Interviewer: The site is a largely helical surface where greasy side chains lie among charged ones, so a binder must cover the former without stranding the latter. The target is a TetR family transcriptional regulator from Actinomycetes, possibly one domain of it, and the binder is a nanobody.

The target sequence: MSERIIPDPEPDPYEDVSAALRDEFSEVHPATTVTRCIEAAHYGALEVTGHAHPGLVERIARKHLEVLALVASERG

The starting nanobody: EVQLVESGGGLVQPGRSLTLSCAASGFTIKHYVVGWYRQAPGKQRELVAAIIVGSIVYADSVKGRFTISRDNAKNSIYLQMNSLRPEDTALYYCAAESLIDTDEYWGQGTQVTVSS

Modelled complex:
């Protein structure tokens, strides 16, 4: 047993993706929207490739957030 | 060779319906973000509807009237346009963007004209 503490919790495979996308869309989308797009992208990646690789999940989620931002800007 | 070919456009009266089709060849649309865009004369091209891998987004101006769909077996996407208005007059394009290598493909467009 490590003297430093209990083992770290299982890492969130999307922690870095979430941080990057929240920063990128910080002026446009609330963090909850980013989280939902990442979740949708996870299942989308599984459907397309059979794997939820974080790089692919990030690209799907980014595209989704971009399209949502485009629609929002068209409203004014 | 990669191609997207739109069809189904035409001249219709206000209040009528049209179905646009876009047949893809040279790639499998299942792995792509797909959508319909339109451009009226003198205006910027705008999004009409998109399928983003299990999520669908519509422009506010078409919600409740238009429905995008995808048929992976036929490698095609569709736009059902109901309750057409003169403001829907435009050249309609289908587009596909790869999530893997960011390749982007566009069709040549099909004209929809809504007039009395």
């Amino acid at each position: 047993m490590s003297e430093r503490i209990i083992p770290d919790p299982e890492p969130d495979p999307y922690e870095d993706v979430s941080a990057a996308l929240r920063d990128e869309f910080s002026e446009v989308h609330p963090a909850t929207t980013v989280t939902r797009c990442i979740e949708a992208a996870h299942y989308g990646a599984l459907e397309v490739t059979g794997h939820a690789h974080p790089g692919l999940v990030e690209r799907i989620a980014r595209k989704h957030l971009e399209v949502l931002a485009l629609v929002a800007s068209e409203r004014g | 060779e990669v191609q997207l070919v739109e069809s189904g456009g035409g001249l219709v009266q206000p209040g009528r319906s049209l179905t646009l089709s876009c047949a893809a060849s040279g790639f499998t649309i299942k792995h792509y973000v797909v959508g319909w865009y339109r451009q009226a004369p003198g205006k910027q091209r705008e999004l009409v509807a998109a399928i983003i891998v299990g999520s669908i987004v519509y422009a506010d101006s078409v919600k409740g009237r238009f429905t995008i769909s995808r048929d992976n077996a036929k490698n095609s996407i569709y736009l059902q346009m109901n309750s057409l208005r003169p403001e829907d007059t435009a050249l309609y394009y289908c587009a596909a963007e790869s999530l893997i290598d960011t390749d982007e493909y566009w069709g040549q467009g099909t004209q929809v004209t809504v007039s009395s």

Designer: All structures and binding outcomes here are computed, not measured. Numbering runs sequentially along each chain, without an antibody scheme. Each trial alters the best binder so far, called the reference.

Interviewer: Where does I100F, in CDR3, stand relative to the starting design?

Designer: Ahead in predicted binding, so it becomes the reference. Isoleucine only grazes target R59, whereas phenylalanine rests against target L56 and makes a backbone hydrogen bond to R59. An aromatic ring suits a leucine neighbor, though these contacts may not be what drives the gain.

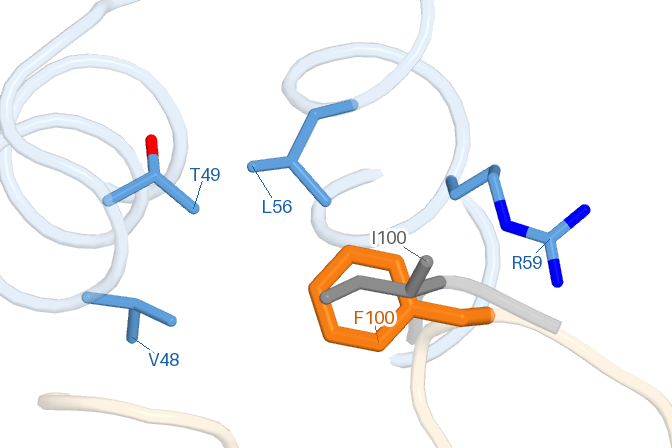
I100F beside target V48, T49, L56 and R59, with the old side chain gray, the new one orange and target residues blue. Here and below, any dashes link polar atoms that lie close in one sampled model; only those that persist from model to model count as bonds in the text.

Interviewer: Tell me whether S55T, in CDR2, affects binding.

Designer: It isn't predicted to, and the reference stays. Serine brushes target A40 and H64. Threonine, with its extra methyl group, settles against H64 without evident benefit.

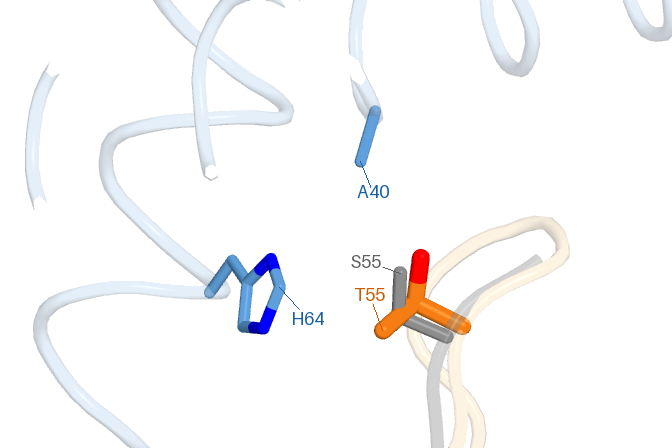
S55T near target A40 and H64.

Interviewer: Does S55L hold the target more tightly?

Designer: No, its modelled grip loosens greatly, so serine stays. Leucine presses against target A40 and H64, which serine only skims, and binder I52 gains contact with target K63. These added contacts don't explain the loss.

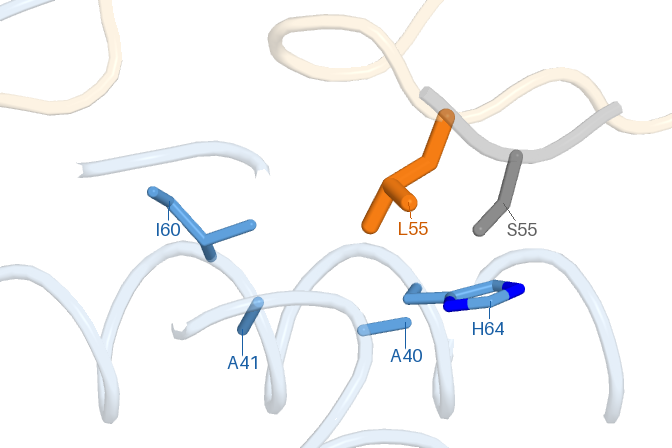
S55L among target A40, A41, I60 and H64.

Interviewer: Is the Y58F variant a weaker or stronger partner?

Designer: Neither, by prediction, and it isn't kept. Either ring at this CDR2 position scarcely reaches target V71, suggesting that the tyrosine hydroxyl contributes little.

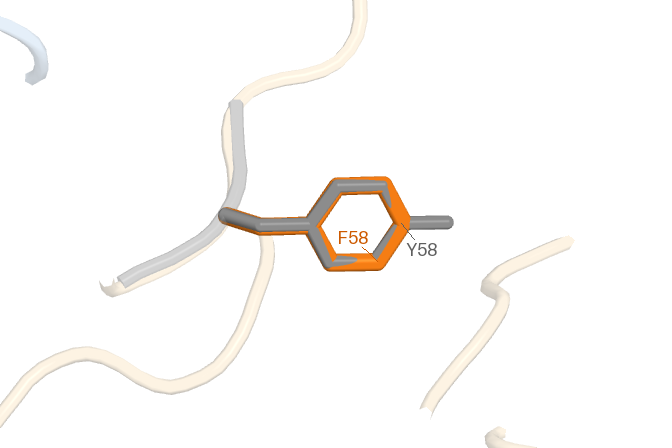
Y58F, with no target residue close enough to be drawn.

Interviewer: Would I52T with F100N help or hurt?

Designer: Hurt badly, the prediction says, and both are dropped. In the reference, CDR2's I52 lies against target H64 and V67, while binder F100 meets target L56 and R59. The variant can't be placed reliably. Smaller polar side chains may sacrifice nonpolar packing, but neither substitution is isolated.

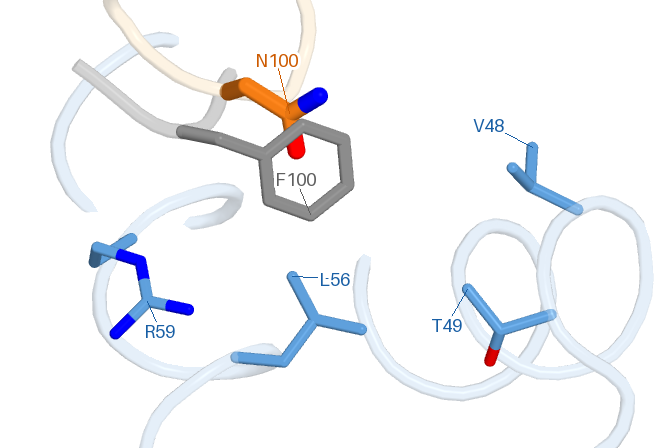
F100N near target V48, T49, L56 and R59.

Interviewer: Where does V33L with F100L stand?

Designer: Behind the reference in computed binding, so neither is kept. In CDR1, leucine 33 leans on target K63, which valine hardly reaches. Binder L100 still meets target L56 but lacks the backbone hydrogen bond to target R59. Either change could be responsible.

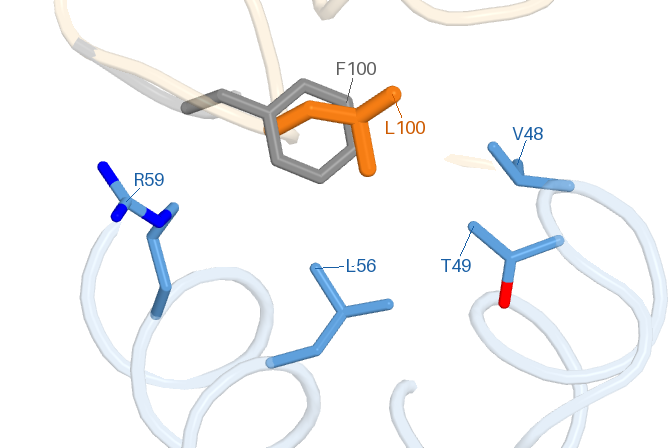
F100L near target V48, T49, L56 and R59.

Interviewer: Tell me whether E97Q with L99Q, both in CDR3, affects binding.

Designer: It seems to: predicted binding weakens sharply, and the reference stands. Binder E97 lies against target K63 and forms a salt bridge with it, while binder L99 makes a backbone hydrogen bond to target R59. The variant has no dependable bound structure. Removing the charge that pairs with lysine is a plausible cause, though making position 99 polar may matter too.

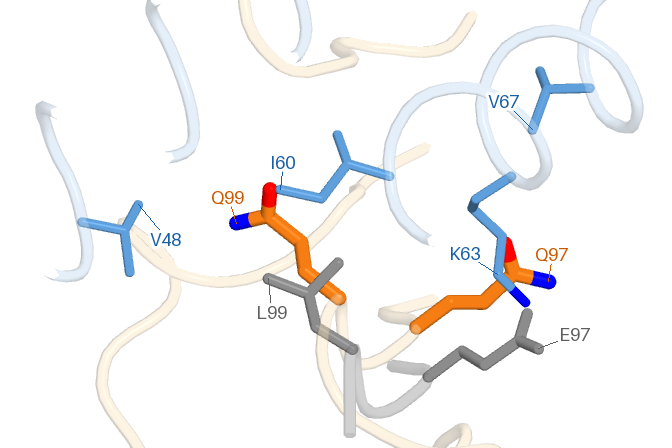
L99Q and E97Q with target V48, I60, K63 and V67.

Interviewer: Does E97Y alone hold on more tightly?

Designer: No, its predicted grip is far looser, so glutamate stays. The variant's placement is uncertain, but a bulky, neutral tyrosine cannot reproduce the salt bridge to target K63. This shows position 97 matters by itself, probably through charge, fit or both.

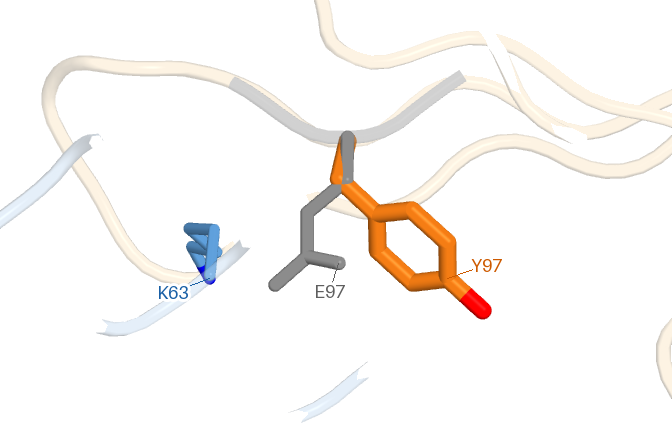
E97Y laid onto the earlier design's pose, beside target K63.

Interviewer: Does V33L with E97D make a weaker or stronger partner?

Designer: Much weaker, as modelled, and both are discarded. Aspartate keeps the salt bridge to target K63 but loses glutamate's packing there, while binder L33 moves against that lysine. Binder L47 also loses a backbone hydrogen bond to target E74. Glutamate's length may matter alongside its charge, although V33L clouds that inference.

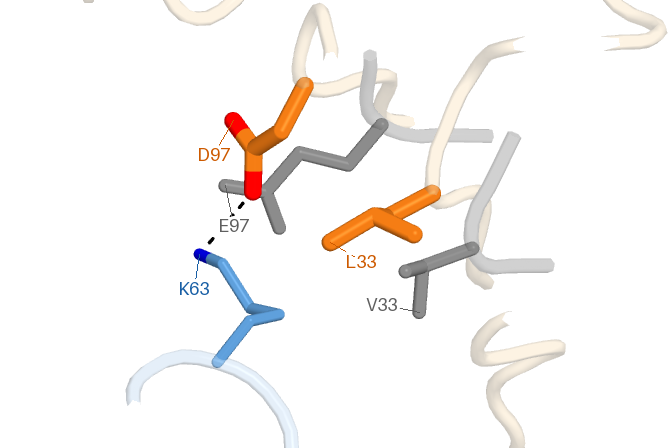
E97D and V33L beside target K63.

Interviewer: Would F100Q help or hurt?

Designer: Neither, really, in the prediction, so phenylalanine remains. Glutamine gives up target L56 and the hydrogen bond to target R59, which it merely grazes. Meanwhile, binder V53 replaces binder H31 against target V48. That shift might compensate, but the ring apparently isn't essential.

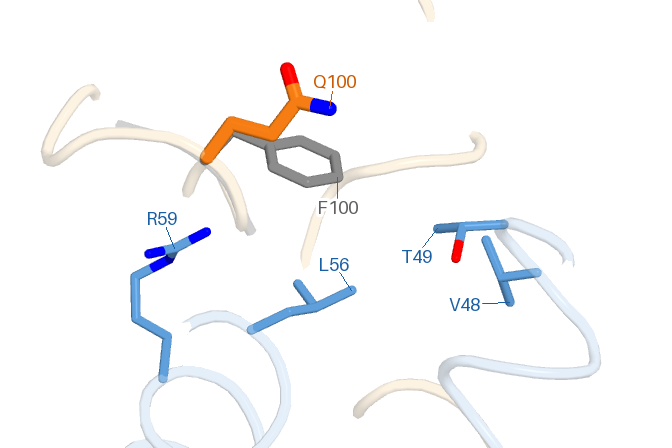
F100Q near target V48, T49, L56 and R59.

Interviewer: Where does I52V with V57E, both in CDR2, stand?

Designer: Ahead in predicted binding, and the pair joins I100F in the reference. The smaller binder V52 still meets target H64 and V67. Binder E57 retains contact with target V67 and L68, adding packing and a hydrogen bond with H64. Binder L47 and A50 gain contact with target V71 and V67 respectively, though L47 loses its backbone bond to target E74. Glutamate's nonpolar stem and polar tip plausibly suit this mixed patch, but the credit belongs to the pair.

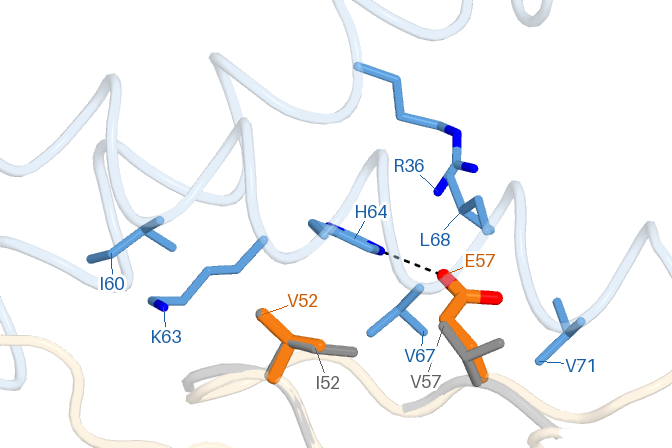
V57E and I52V with target residues including H64, V67, L68 and V71.

Interviewer: Tell me whether V53A with S55K affects binding.

Designer: It doesn't appear to in the prediction, so neither is carried forward. In CDR2, alanine 53 keeps target I60 but loses target G44, while lysine 55 lies along target A40 and H64. Both may be neutral, or their effects may cancel.

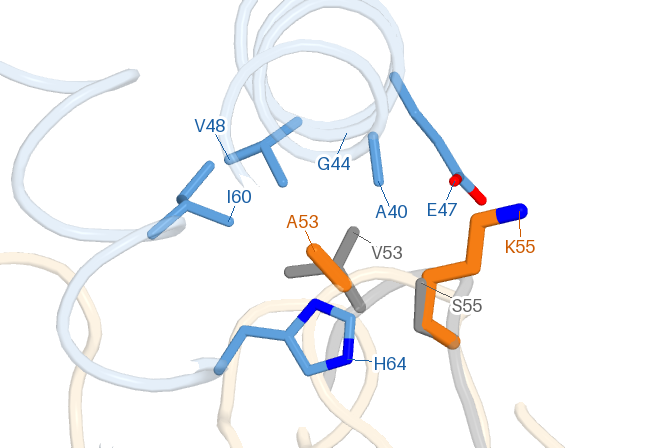
V53A and S55K with target residues including A40, G44, I60 and H64.

Interviewer: Does V53T hold the target more tightly?

Designer: Yes, as computed, and it enters the reference. Threonine resembles valine in shape and sits against the same target G44 and I60. Elsewhere, binder S98 gains a backbone hydrogen bond to target K63, while binder E97 comes near the like-charged target E66. A subtle repositioning may help, since the local contacts don't explain the gain.

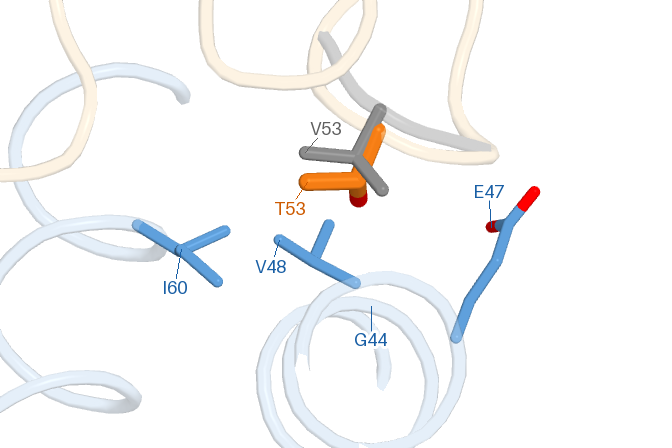
V53T among target G44, E47, V48 and I60.

Interviewer: Is the K30S variant a weaker or stronger partner?

Designer: Apparently neither, as modelled, and the reference holds. This CDR1 lysine skims target E47 and V48, and serine only V48. Binder D60 and S61 lose their backbone hydrogen bonds to target E74 at no evident cost.

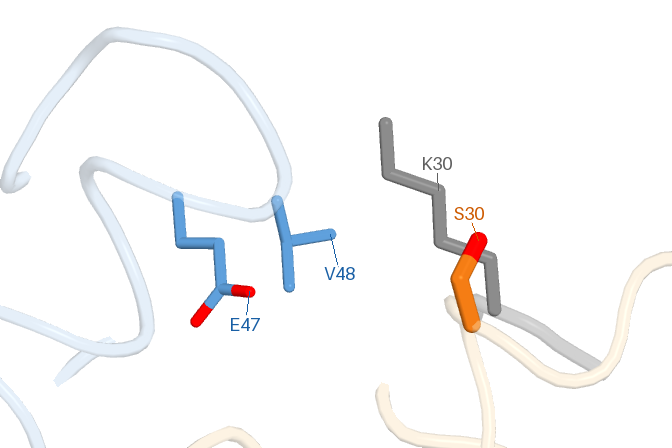
K30S near target E47 and V48.

Interviewer: Would S55D with L99F help or hurt?

Designer: Hurt, by prediction, so both are left behind. Aspartate 55 sits more closely against target H64 than serine does. Phenylalanine 99 keeps leucine's contact with target V48 and backbone bond to target R59, and adds target I60 and K63. Partly burying a charge or crowding the lysine could be costly, but the two effects can't be separated.

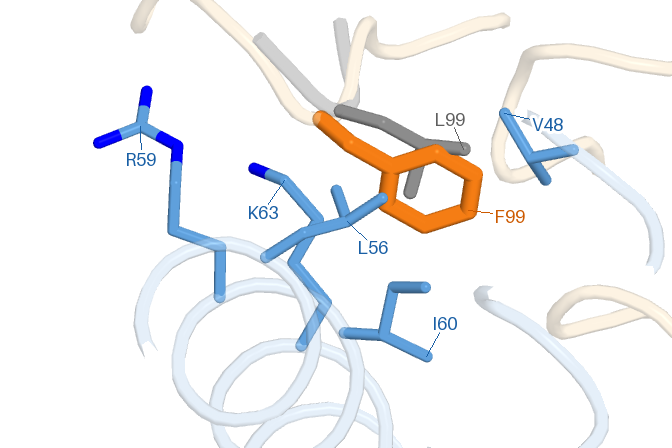
L99F among target V48, L56, R59, I60 and K63.

Interviewer: Where does K30I stand?

Designer: Level with the reference in predicted binding, so lysine stays. Isoleucine brushes target V48 and no longer reaches target E47, and binder D60 and S61 again lose their backbone bonds to target E74. Position 30 looks peripheral.

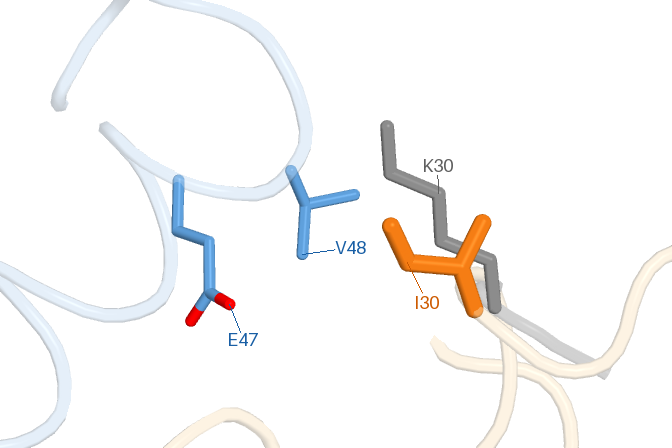
K30I near target E47 and V48.

Interviewer: Which design is best overall?

Designer: The one carrying I52V, V53T, V57E and I100F. It is predicted to bind far better than the start, with a confidently modelled interface.

Its sequence: EVQLVESGGGLVQPGRSLTLSCAASGFTIKHYVVGWYRQAPGKQRELVAAIVTGSIEYADSVKGRFTISRDNAKNSIYLQMNSLRPEDTALYYCAAESLFDTDEYWGQGTQVTVSS

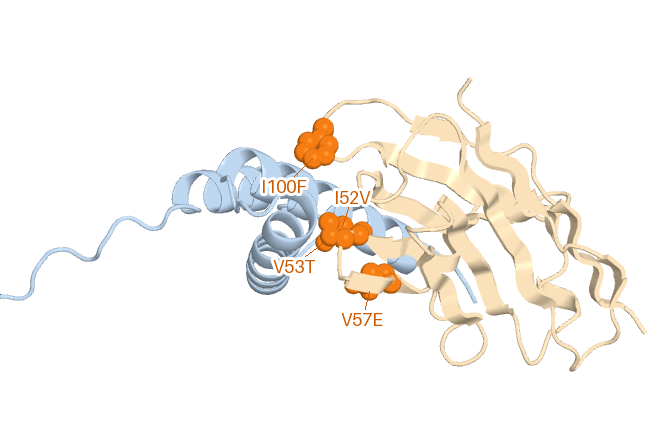
The whole final complex, with the target pale blue, the binder pale orange and the side chains from I52V, V53T, V57E and I100F as orange spheres.

Interviewer: What does this target want from a binder?

Designer: In CDR3, the predictions favor glutamate at 97, paired with target K63, and leucine at 99, against target V48. Phenylalanine at 100 covers target V48, T49 and L56, though glutamine does about as well. Backbone hydrogen bonds tie this loop to target R59 and K63.

In CDR2, they favor threonine at 53 against target G44 and I60, and valine at 52 together with glutamate at 57 around target H64, V67 and L68. The binder's framework L47 adds nonpolar cover over target V67, L70 and V71.

They argue against tyrosine at binder position 97 and leucine at 55, and against the pairs I52T with F100N, E97Q with L99Q, S55D with L99F, and V33L with either E97D or F100L. The changes tried at binder positions 30 and 58 offer little, and extra contact alone is a poor guide to predicted binding.